# Substitutions in a nanobody against a Paenibacillus IS110 family transposase

The target is an IS110 family transposase from Paenibacillus.

Target sequence: MSRISETTLVIGTDIAKHNHVARAFNYRGIEIDKRCLFQSDENGLLNLLMWIESIKQEHGLTDVLLGVETTGHYWLPLFHFLKQRARYRSRAGEPASCQEKQGT

Starting nanobody, numbered sequentially rather than by an antibody scheme: EVQLVESGGGLVQPGGSLRLSCVGSGRTFRSYSVGWYRQAPGQEPEFLARILGEEFIFYADSVKGRFTISRDLAKSTVYLQMDYLKPEDTAVYYCNAYNVRINEEAWGQGTQVTVSS

Predicted complex (target, then binder):
Amino acid sequence: MSRISETTLVIGTDIAKHNHVARAFNYRGIEIDKRCLFQSDENGLLNLLMWIESIKQEHGLTDVLLGVETTGHYWLPLFHFLKQRARYRSRAGEPASCQEKQGT
Amino acid sequence: EVQLVESGGGLVQPGGSLRLSCVGSGRTFRSYSVGWYRQAPGQEPEFLARILGEEFIFYADSVKGRFTISRDLAKSTVYLQMDYLKPEDTAVYYCNAYNVRINEEAWGQGTQVTVSS
Repeated sequence: MSRISETTLVIGTDIAKHNHVARAFNYRGIEIDKRCLFQSDENGLLNLLMWIESIKQEHGLTDVLLGVETTGHYWLPLFHFLKQRARYRSRAGEPASCQEKQGT
Repeated sequence: EVQLVESGGGLVQPGGSLRLSCVGSGRTFRSYSVGWYRQAPGQEPEFLARILGEEFIFYADSVKGRFTISRDLAKSTVYLQMDYLKPEDTAVYYCNAYNVRINEEAWGQGTQVTVSS
């Protein structure tokens, strides 16, 4: 489990088929900006990166923990884009975790 | 509201170097990505480079290897180091600051770079 500190920006991403949502939280779980809508094409992923970095700099945060919630493979473009360009820590959600949301 | 002031343009011989500066005003400048563009007479504006925060950097293929963008957040300044300048680099150079979270954009007034023997 990745450590979260007072200087961590926590990004939750909800990955769907076409339109994705990112939300930003501080270490206490309080949402600290409006959500970001983005698509998995290059411009959409660049927009997401711009959005994350803008929040990080405004709030003086030093590291990013990116959580991903999705069904299937739709998150792969995001993952590959970020691995090539950013040093964010990531934590995949548990989309197969039937005990938290729905039965398997 | 962010205001931008460019400096560092001028006349230089082919093969020379210049360093452009873009100084941003306002507490929120750190929240903006900053890019450099240029426009020669009769041409469309051309993207050159953009920096997000202090370290995520994008370059146009036309300048990769010759131009270097950097940022000093403490000085509220973004730099464009231009090396191995060619006559075709002659243009007005503009810095652009963009905050995607609030869809706010600012442009500097431009600085002329002339590469000529």

All structures and changes in binding described here are computational predictions, and none has been checked by measurement.

## L52I+I57T

L52I+I57T, in the binder's CDR2, is expected to enhance affinity. Like the leucine before it, I52 lies against the target's helical residues L49, M50 and E53, while position 57 makes no stable contact with either side chain. The binder's F58 gains a contact with target L49. The pair may subtly adjust how CDR2 sits on the helix, although their contributions cannot be separated. This variant becomes the running best.

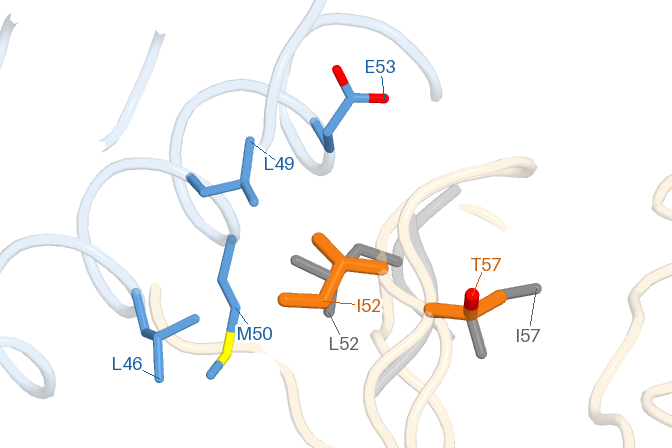
L52I+I57T beside target L46, L49, M50 and E53, with old side chains in gray, new ones in orange and target residues in blue. The close-ups each come from a single predicted structure, whose polar contacts are dashed; a bond that most other predictions lack is treated as absent in the text.

## F56I

A further gain in affinity is predicted for F56I, also in CDR2. The phenylalanine touches target L49, E53, R85, A86 and Y88, and isoleucine keeps all of these except Y88. A compact aliphatic group may fit between the target's helix and loop more comfortably than a broad ring, even though it reaches less far. The substitution is carried forward.

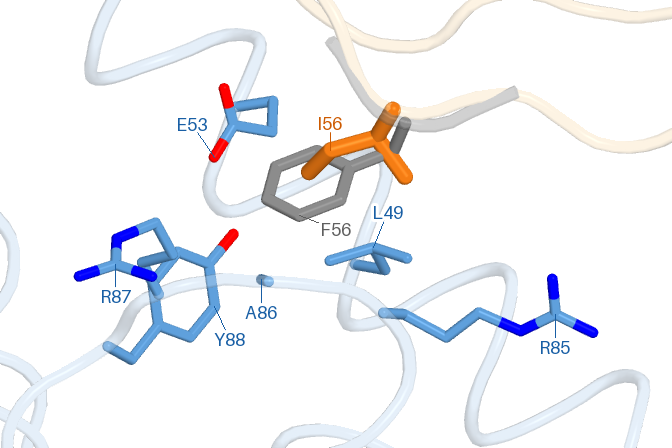
F56I among target L49, E53, R85, A86, R87 and Y88.

## R30G

R30G, in CDR1, is expected to leave affinity about the same. Arginine rests against target Q57 and hydrogen-bonds to its backbone, whereas glycine only grazes that residue. Meanwhile, the binder's S31 gains a hydrogen bond to target E58, and its R101 adds packing there. These gains may offset the loss, or the arginine's contacts may simply be worth little. The running best keeps R30.

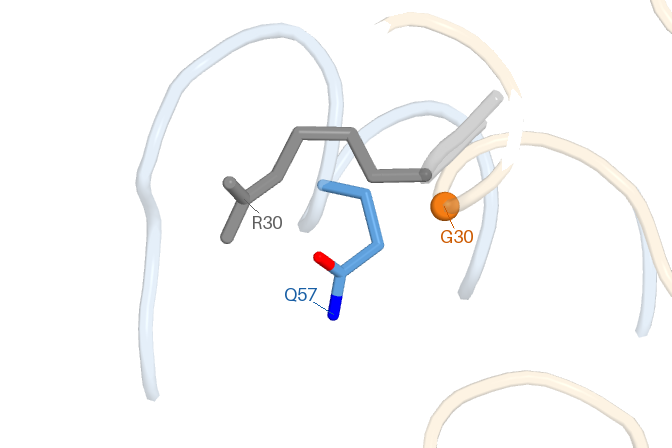
R30G next to target Q57.

## E104R

No appreciable change in affinity is predicted for E104R in CDR3. Neither glutamate nor arginine makes a lasting contact with the target, which probably explains why even a reversal of charge has so little effect. The substitution is not adopted.

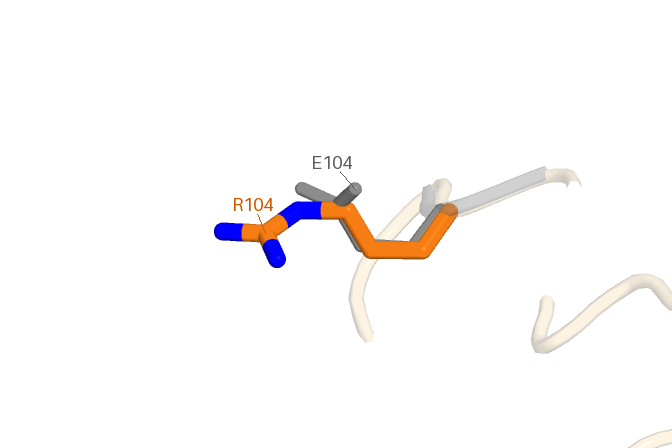
E104R, with no target residue near enough to be drawn.

## R50V+V100S

Combining R50V in CDR2 with V100S in CDR3 is expected to reduce affinity greatly. The binder's R50 has no stable contact here, and V50 only brushes target M50. V100 sits against target N47, M50 and W51; serine still touches the latter two and hydrogen-bonds to N47. Elsewhere, binder R101 loses its packing against target W51 and binder R30 releases Q57, although new contacts form with target D33 and E58.

A hydroxyl is plausibly a poor replacement for a nonpolar group beside methionine and tryptophan, but R50V may share the responsibility. Both substitutions are dropped.

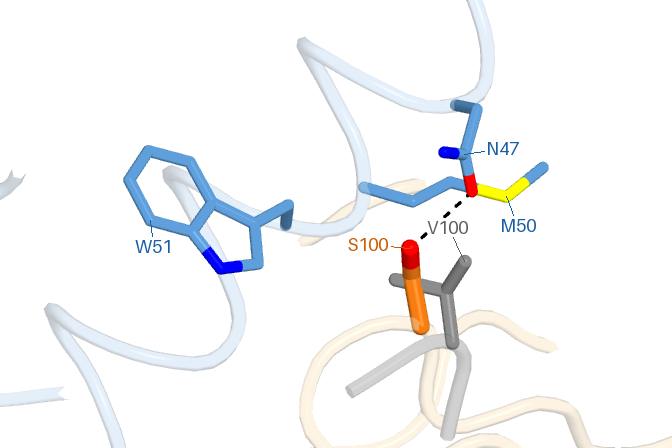
V100S facing target N47, M50 and W51.

## Y98F

Predicted affinity is essentially unchanged by Y98F in CDR3. Both rings lie against target M50, a favorable type of pairing between an aromatic group and a polarizable, sulfur-containing side chain. The tyrosine hydroxyl therefore appears dispensable. The running best retains Y98.

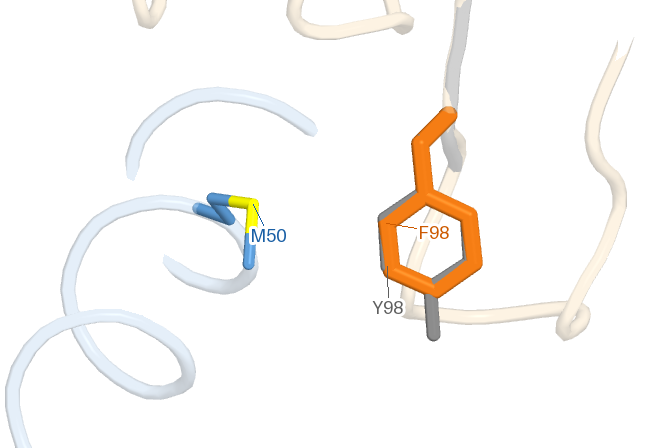
Y98F against target M50.

## I52Y+F58E+R101Y

A large loss of affinity is expected from I52Y+F58E+R101Y, which alters CDR2 and CDR3. In the running best, I52 contacts target L49, M50 and E53, and F58 covers target L46, L49 and R85. The binder's R101 forms salt bridges with target D33 and E58, hydrogen-bonds to S54 and lies along W51, S54 and I55.

The variant cannot be placed reliably on the target, so its contacts are unknown. Crowding at position 52, a charge beside the target's leucines and the loss of the salt bridges are all possible causes. The running best stands.

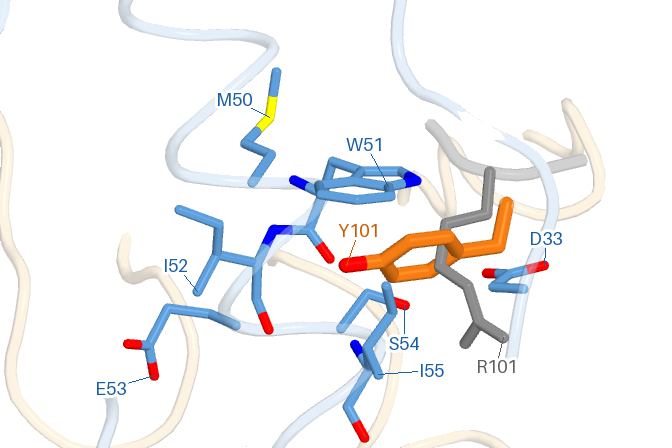
R101Y, with the variant laid onto the earlier design's pose, near target residues including D33, W51, S54 and I55.

## I52T+G53M+N99D

I52T+G53M+N99D is also expected to reduce affinity sharply. Before substitution, I52 in CDR2 meets target L49, M50 and E53, its neighbor G53 skims target E53 and Q57, and N99 in CDR3 lightly touches target S54. No dependable bound structure emerges for the variant. Threonine offers less nonpolar surface, methionine needs room that glycine does not, and aspartate brings negative charge toward an acidic region. Any of these could contribute, and none is kept.

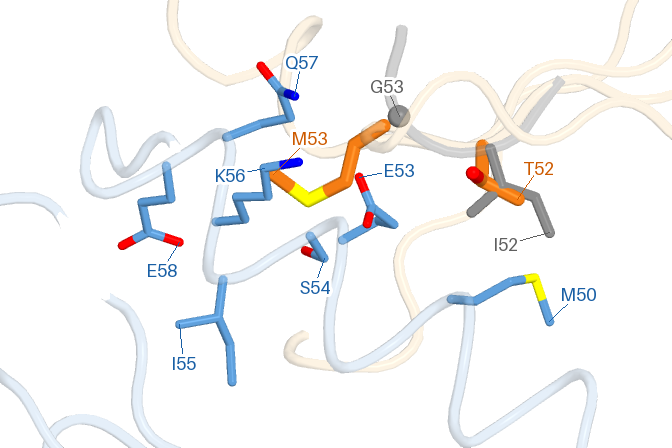
I52T+G53M, with the variant laid onto the earlier design's pose, beside target residues including M50, E53, S54 and Q57.

## F58V+V100N+R101F

Affinity is predicted to fall steeply with F58V+V100N+R101F. In the running best, F58 reaches target L46, L49 and R85, V100 meets target N47, M50 and W51, and R101 bridges target D33 and E58. The variant's binding orientation is uncertain, leaving only a chemical interpretation: it shrinks one hydrophobic side chain, makes another polar and removes the charge that pairs with the acids. It is set aside.

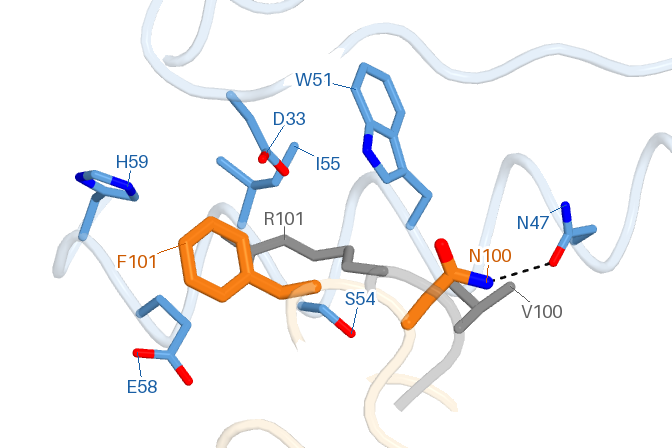
V100N+R101F with target D33, N47, W51, S54, I55, E58 and H59.

## R30E+S31L+S33A

The CDR1 variant R30E+S31L+S33A is expected to enhance affinity. E30 stays against target Q57 but lacks the arginine's hydrogen bond to its backbone. L31 preserves the backbone hydrogen bond from position 31 to target S54 and adds packing against Q57 and E58. The binder's A33 touches target M50, as serine does.

Leucine may cover the methylene groups of two long polar side chains, and alanine may be the better neighbor for methionine. The gain belongs to the set as a whole, which becomes the running best.

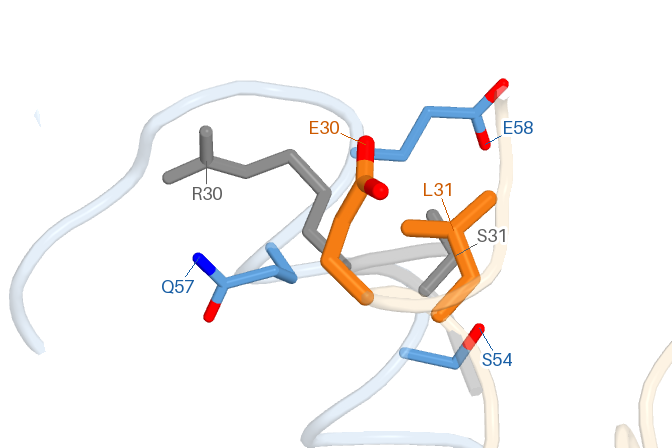
R30E+S31L alongside target S54, Q57 and E58.

## I56A

Shortening the CDR2 side chain with I56A is expected to reduce affinity. Isoleucine spans target L49, E53 and A86 in the running best, whereas alanine touches only R85. A methyl group seems too small to reach both helix and loop. Together with F56I, this suggests that the site prefers an intermediate size. I56 stays.

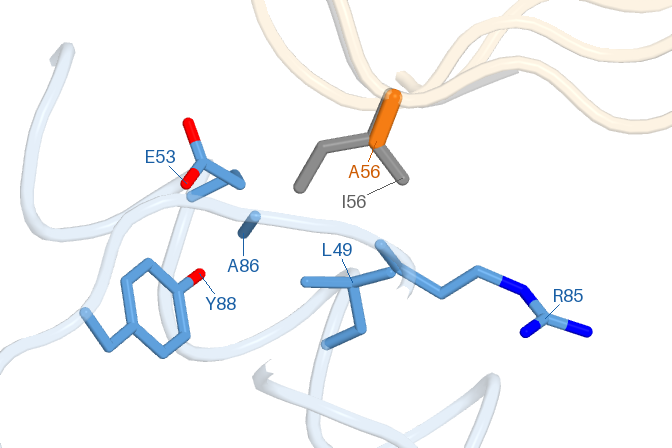
I56A amid target L49, E53, R85, A86 and Y88.

## V100W

V100W in CDR3 brings a large predicted drop in affinity. Valine contacts target N47, M50 and W51, but the much bigger tryptophan keeps only M50. The binder's R101 also loses its packing with target W51 and its hydrogen bond to the S54 backbone, while binder L31 trades its hydrogen bond to S54 for simple contact. The indole probably does not fit and displaces its neighbors. Valine is retained.

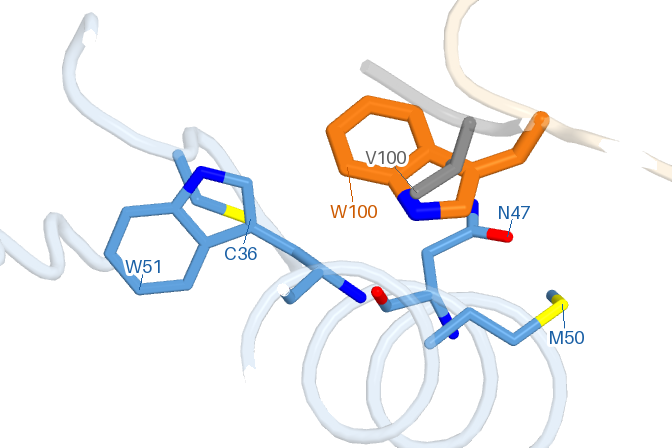
V100W near target C36, N47, M50 and W51.

## I56V+R101V

I56V+R101V is expected to reduce affinity severely. The first substitution trims the side chain lying against target L49, E53 and A86. The second removes the arginine that pairs with target D33 and E58 and hydrogen-bonds to both the side chain and backbone of S54. The modelled complex is too uncertain to assign new contacts. Losing arginine is the more drastic chemical change, though a cost from I56V cannot be excluded. Neither is carried forward.

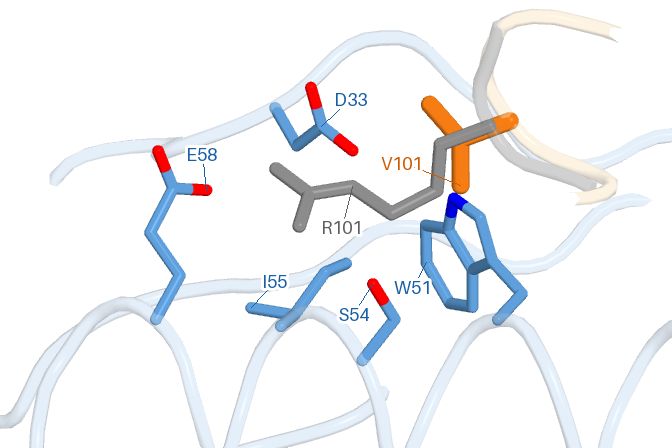
R101V, with the variant laid onto the earlier design's pose, among target D33, W51, S54, I55 and E58.

## R101Y

On its own, R101Y is predicted to cause a major loss of affinity. The CDR3 arginine combines salt bridges to target D33 and E58 with hydrogen bonds to S54 and packing against W51 and I55. Tyrosine offers bulk and a hydroxyl but no positive charge, and the variant has no reliable bound arrangement. This isolated substitution suggests that R101 is an anchor, consistent with every combination that removes it. The running best is unchanged.

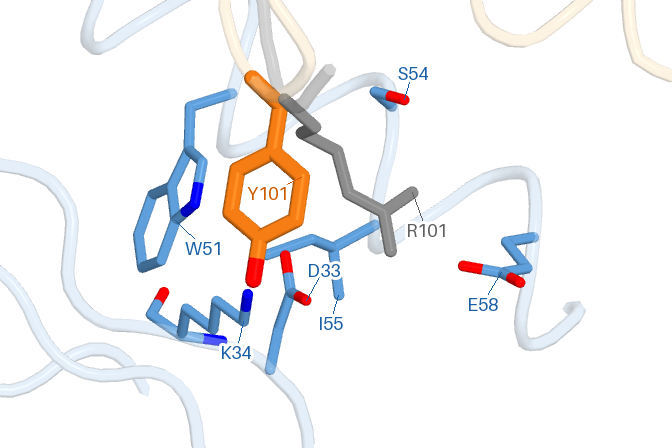
R101Y, with the variant laid onto the earlier design's pose, near target D33, K34, W51, S54, I55 and E58.

## R50Y+E55Y+F58M

Lower affinity is expected for R50Y+E55Y+F58M in CDR2. The binder's R50 touches target M50 in the current running best, as does Y50, and position 55 has no persistent contact in either form. The visible difference is at position 58: phenylalanine covers target L46, L49, F81 and R85, while methionine reaches only L46. Losing the ring's broad surface is a likely explanation, although F58M is not tested alone. The variant is not kept.

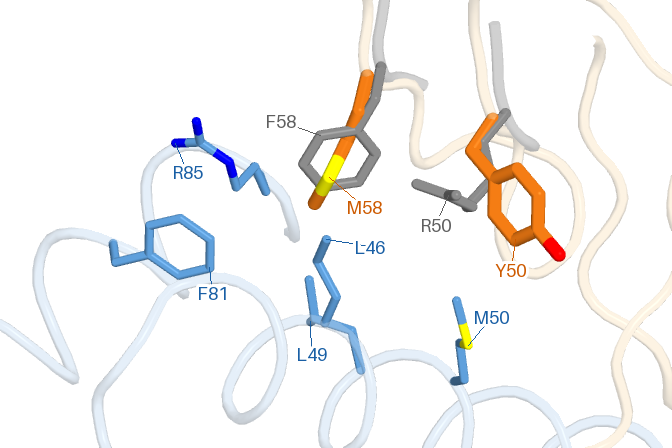
R50Y+F58M with target L46, L49, M50, F81 and R85.

## E55D

E55D is expected to have little effect on affinity. It shortens a CDR2 side chain while preserving its charge, and neither acid engages the target consistently, so there appears to be little to gain or lose. E55 remains.

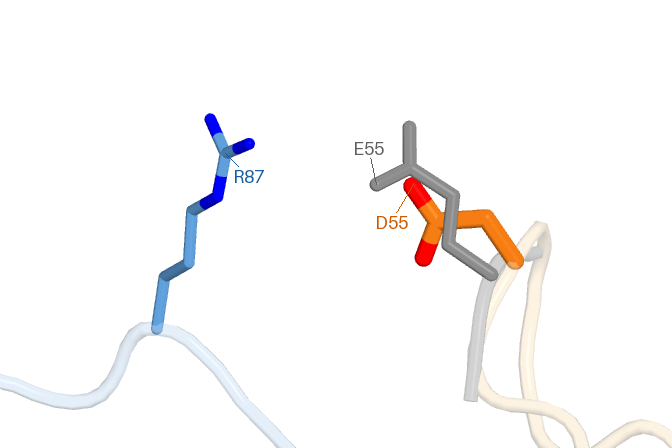
E55D in the vicinity of target R87.

## E30S+L31T+I56F

E30S+L31T+I56F is expected to reduce affinity. In CDR1, S30 retains only a glancing contact with target Q57. T31 keeps the backbone hydrogen bond to target S54 and the contacts with Q57 and E58, and also packs against S54. In CDR2, F56 adds target R85 to the isoleucine's partners, but binder F58 loses target F81.

The result agrees with the earlier preference for isoleucine at position 56, though the smaller CDR1 side chains may also matter. The running best stays as it is.

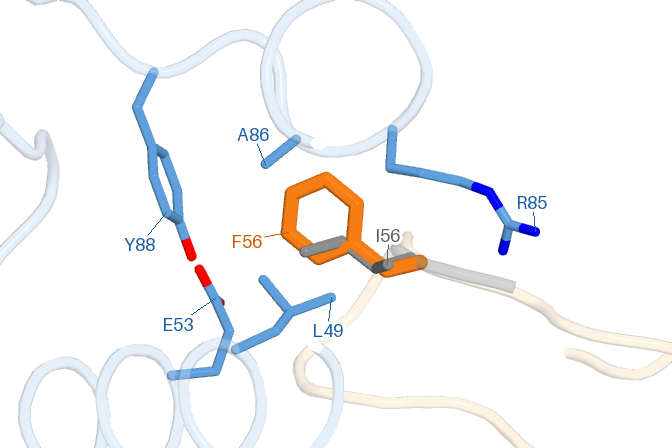
I56F beside target L49, E53, R85, A86 and Y88.

## L31I+I56G

A much lower affinity is predicted for L31I+I56G. I31 still touches target Q57 and E58 but loses the backbone hydrogen bond to S54. G56 gives up the packing against target L49, E53 and A86 and instead forms a hydrogen bond between its backbone and that of R85. Binder R101 loses its bond to the S54 backbone, while binder N99 gains a hydrogen bond to S54 and binder E55 meets target R87.

The new contacts apparently do not compensate. Emptying position 56 is probably costly, as with I56A, and branching near the backbone at position 31 may add to the loss. The variant is discarded.

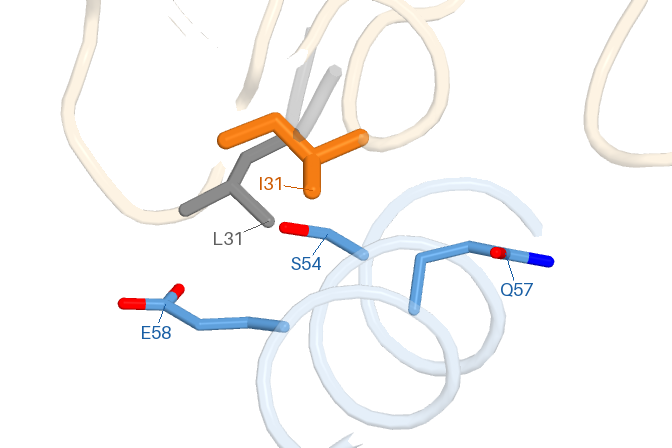
L31I next to target S54, Q57 and E58.

## The resulting design

The best design overall carries R30E+S31L+S33A+L52I+F56I+I57T. It is expected to have much higher affinity than the starting nanobody, and its interface is modelled with confidence.

Final sequence: EVQLVESGGGLVQPGGSLRLSCVGSGRTFELYAVGWYRQAPGQEPEFLARIIGEEITFYADSVKGRFTISRDLAKSTVYLQMDYLKPEDTAVYYCNAYNVRINEEAWGQGTQVTVSS

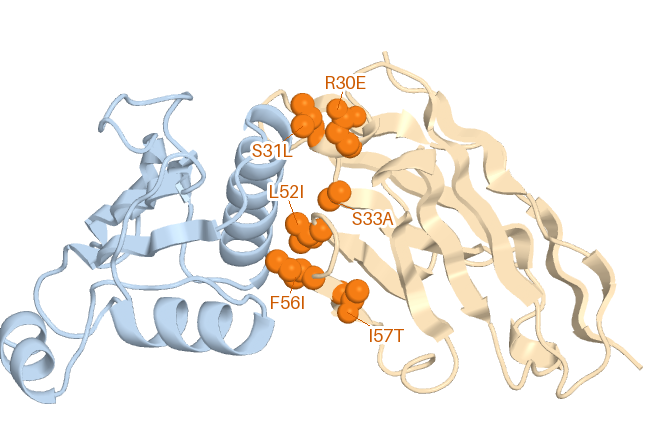
The whole final complex, with the target in pale blue, the binder in pale orange and side chains that differ from the start as orange spheres.

## What this target wants from a binder

In CDR3, the predictions favor arginine at position 101, where it pairs with target D33 and E58, hydrogen-bonds to S54 and lies along W51 and I55. Beside it, they favor a small nonpolar residue, valine, at position 100, against target N47, M50 and W51. Either tyrosine or phenylalanine serves at position 98.

In CDR2, the favored side chains are hydrophobic and matched in size to their sites: I52 on the target helix, I56 between that helix and target A86, and F58 across target L46, L49, F81 and R85. The binder's T57 adds a backbone hydrogen bond to R85 in the final model. Of these positions, only 56 is tested in isolation. In CDR1, E30, L31 and A33 are favored as a group, with leucine covering target Q57 and E58.

The predictions argue against replacing R101, putting a bulky ring at position 100, or moving from isoleucine to a tiny side chain or phenylalanine at position 56. With less certainty, because the evidence comes from combinations, they also disfavor polar residues at positions 52 and 100 and loss of the ring at position 58. Substitutions without stable target contact, such as E55D and E104R, offer no predicted benefit on their own.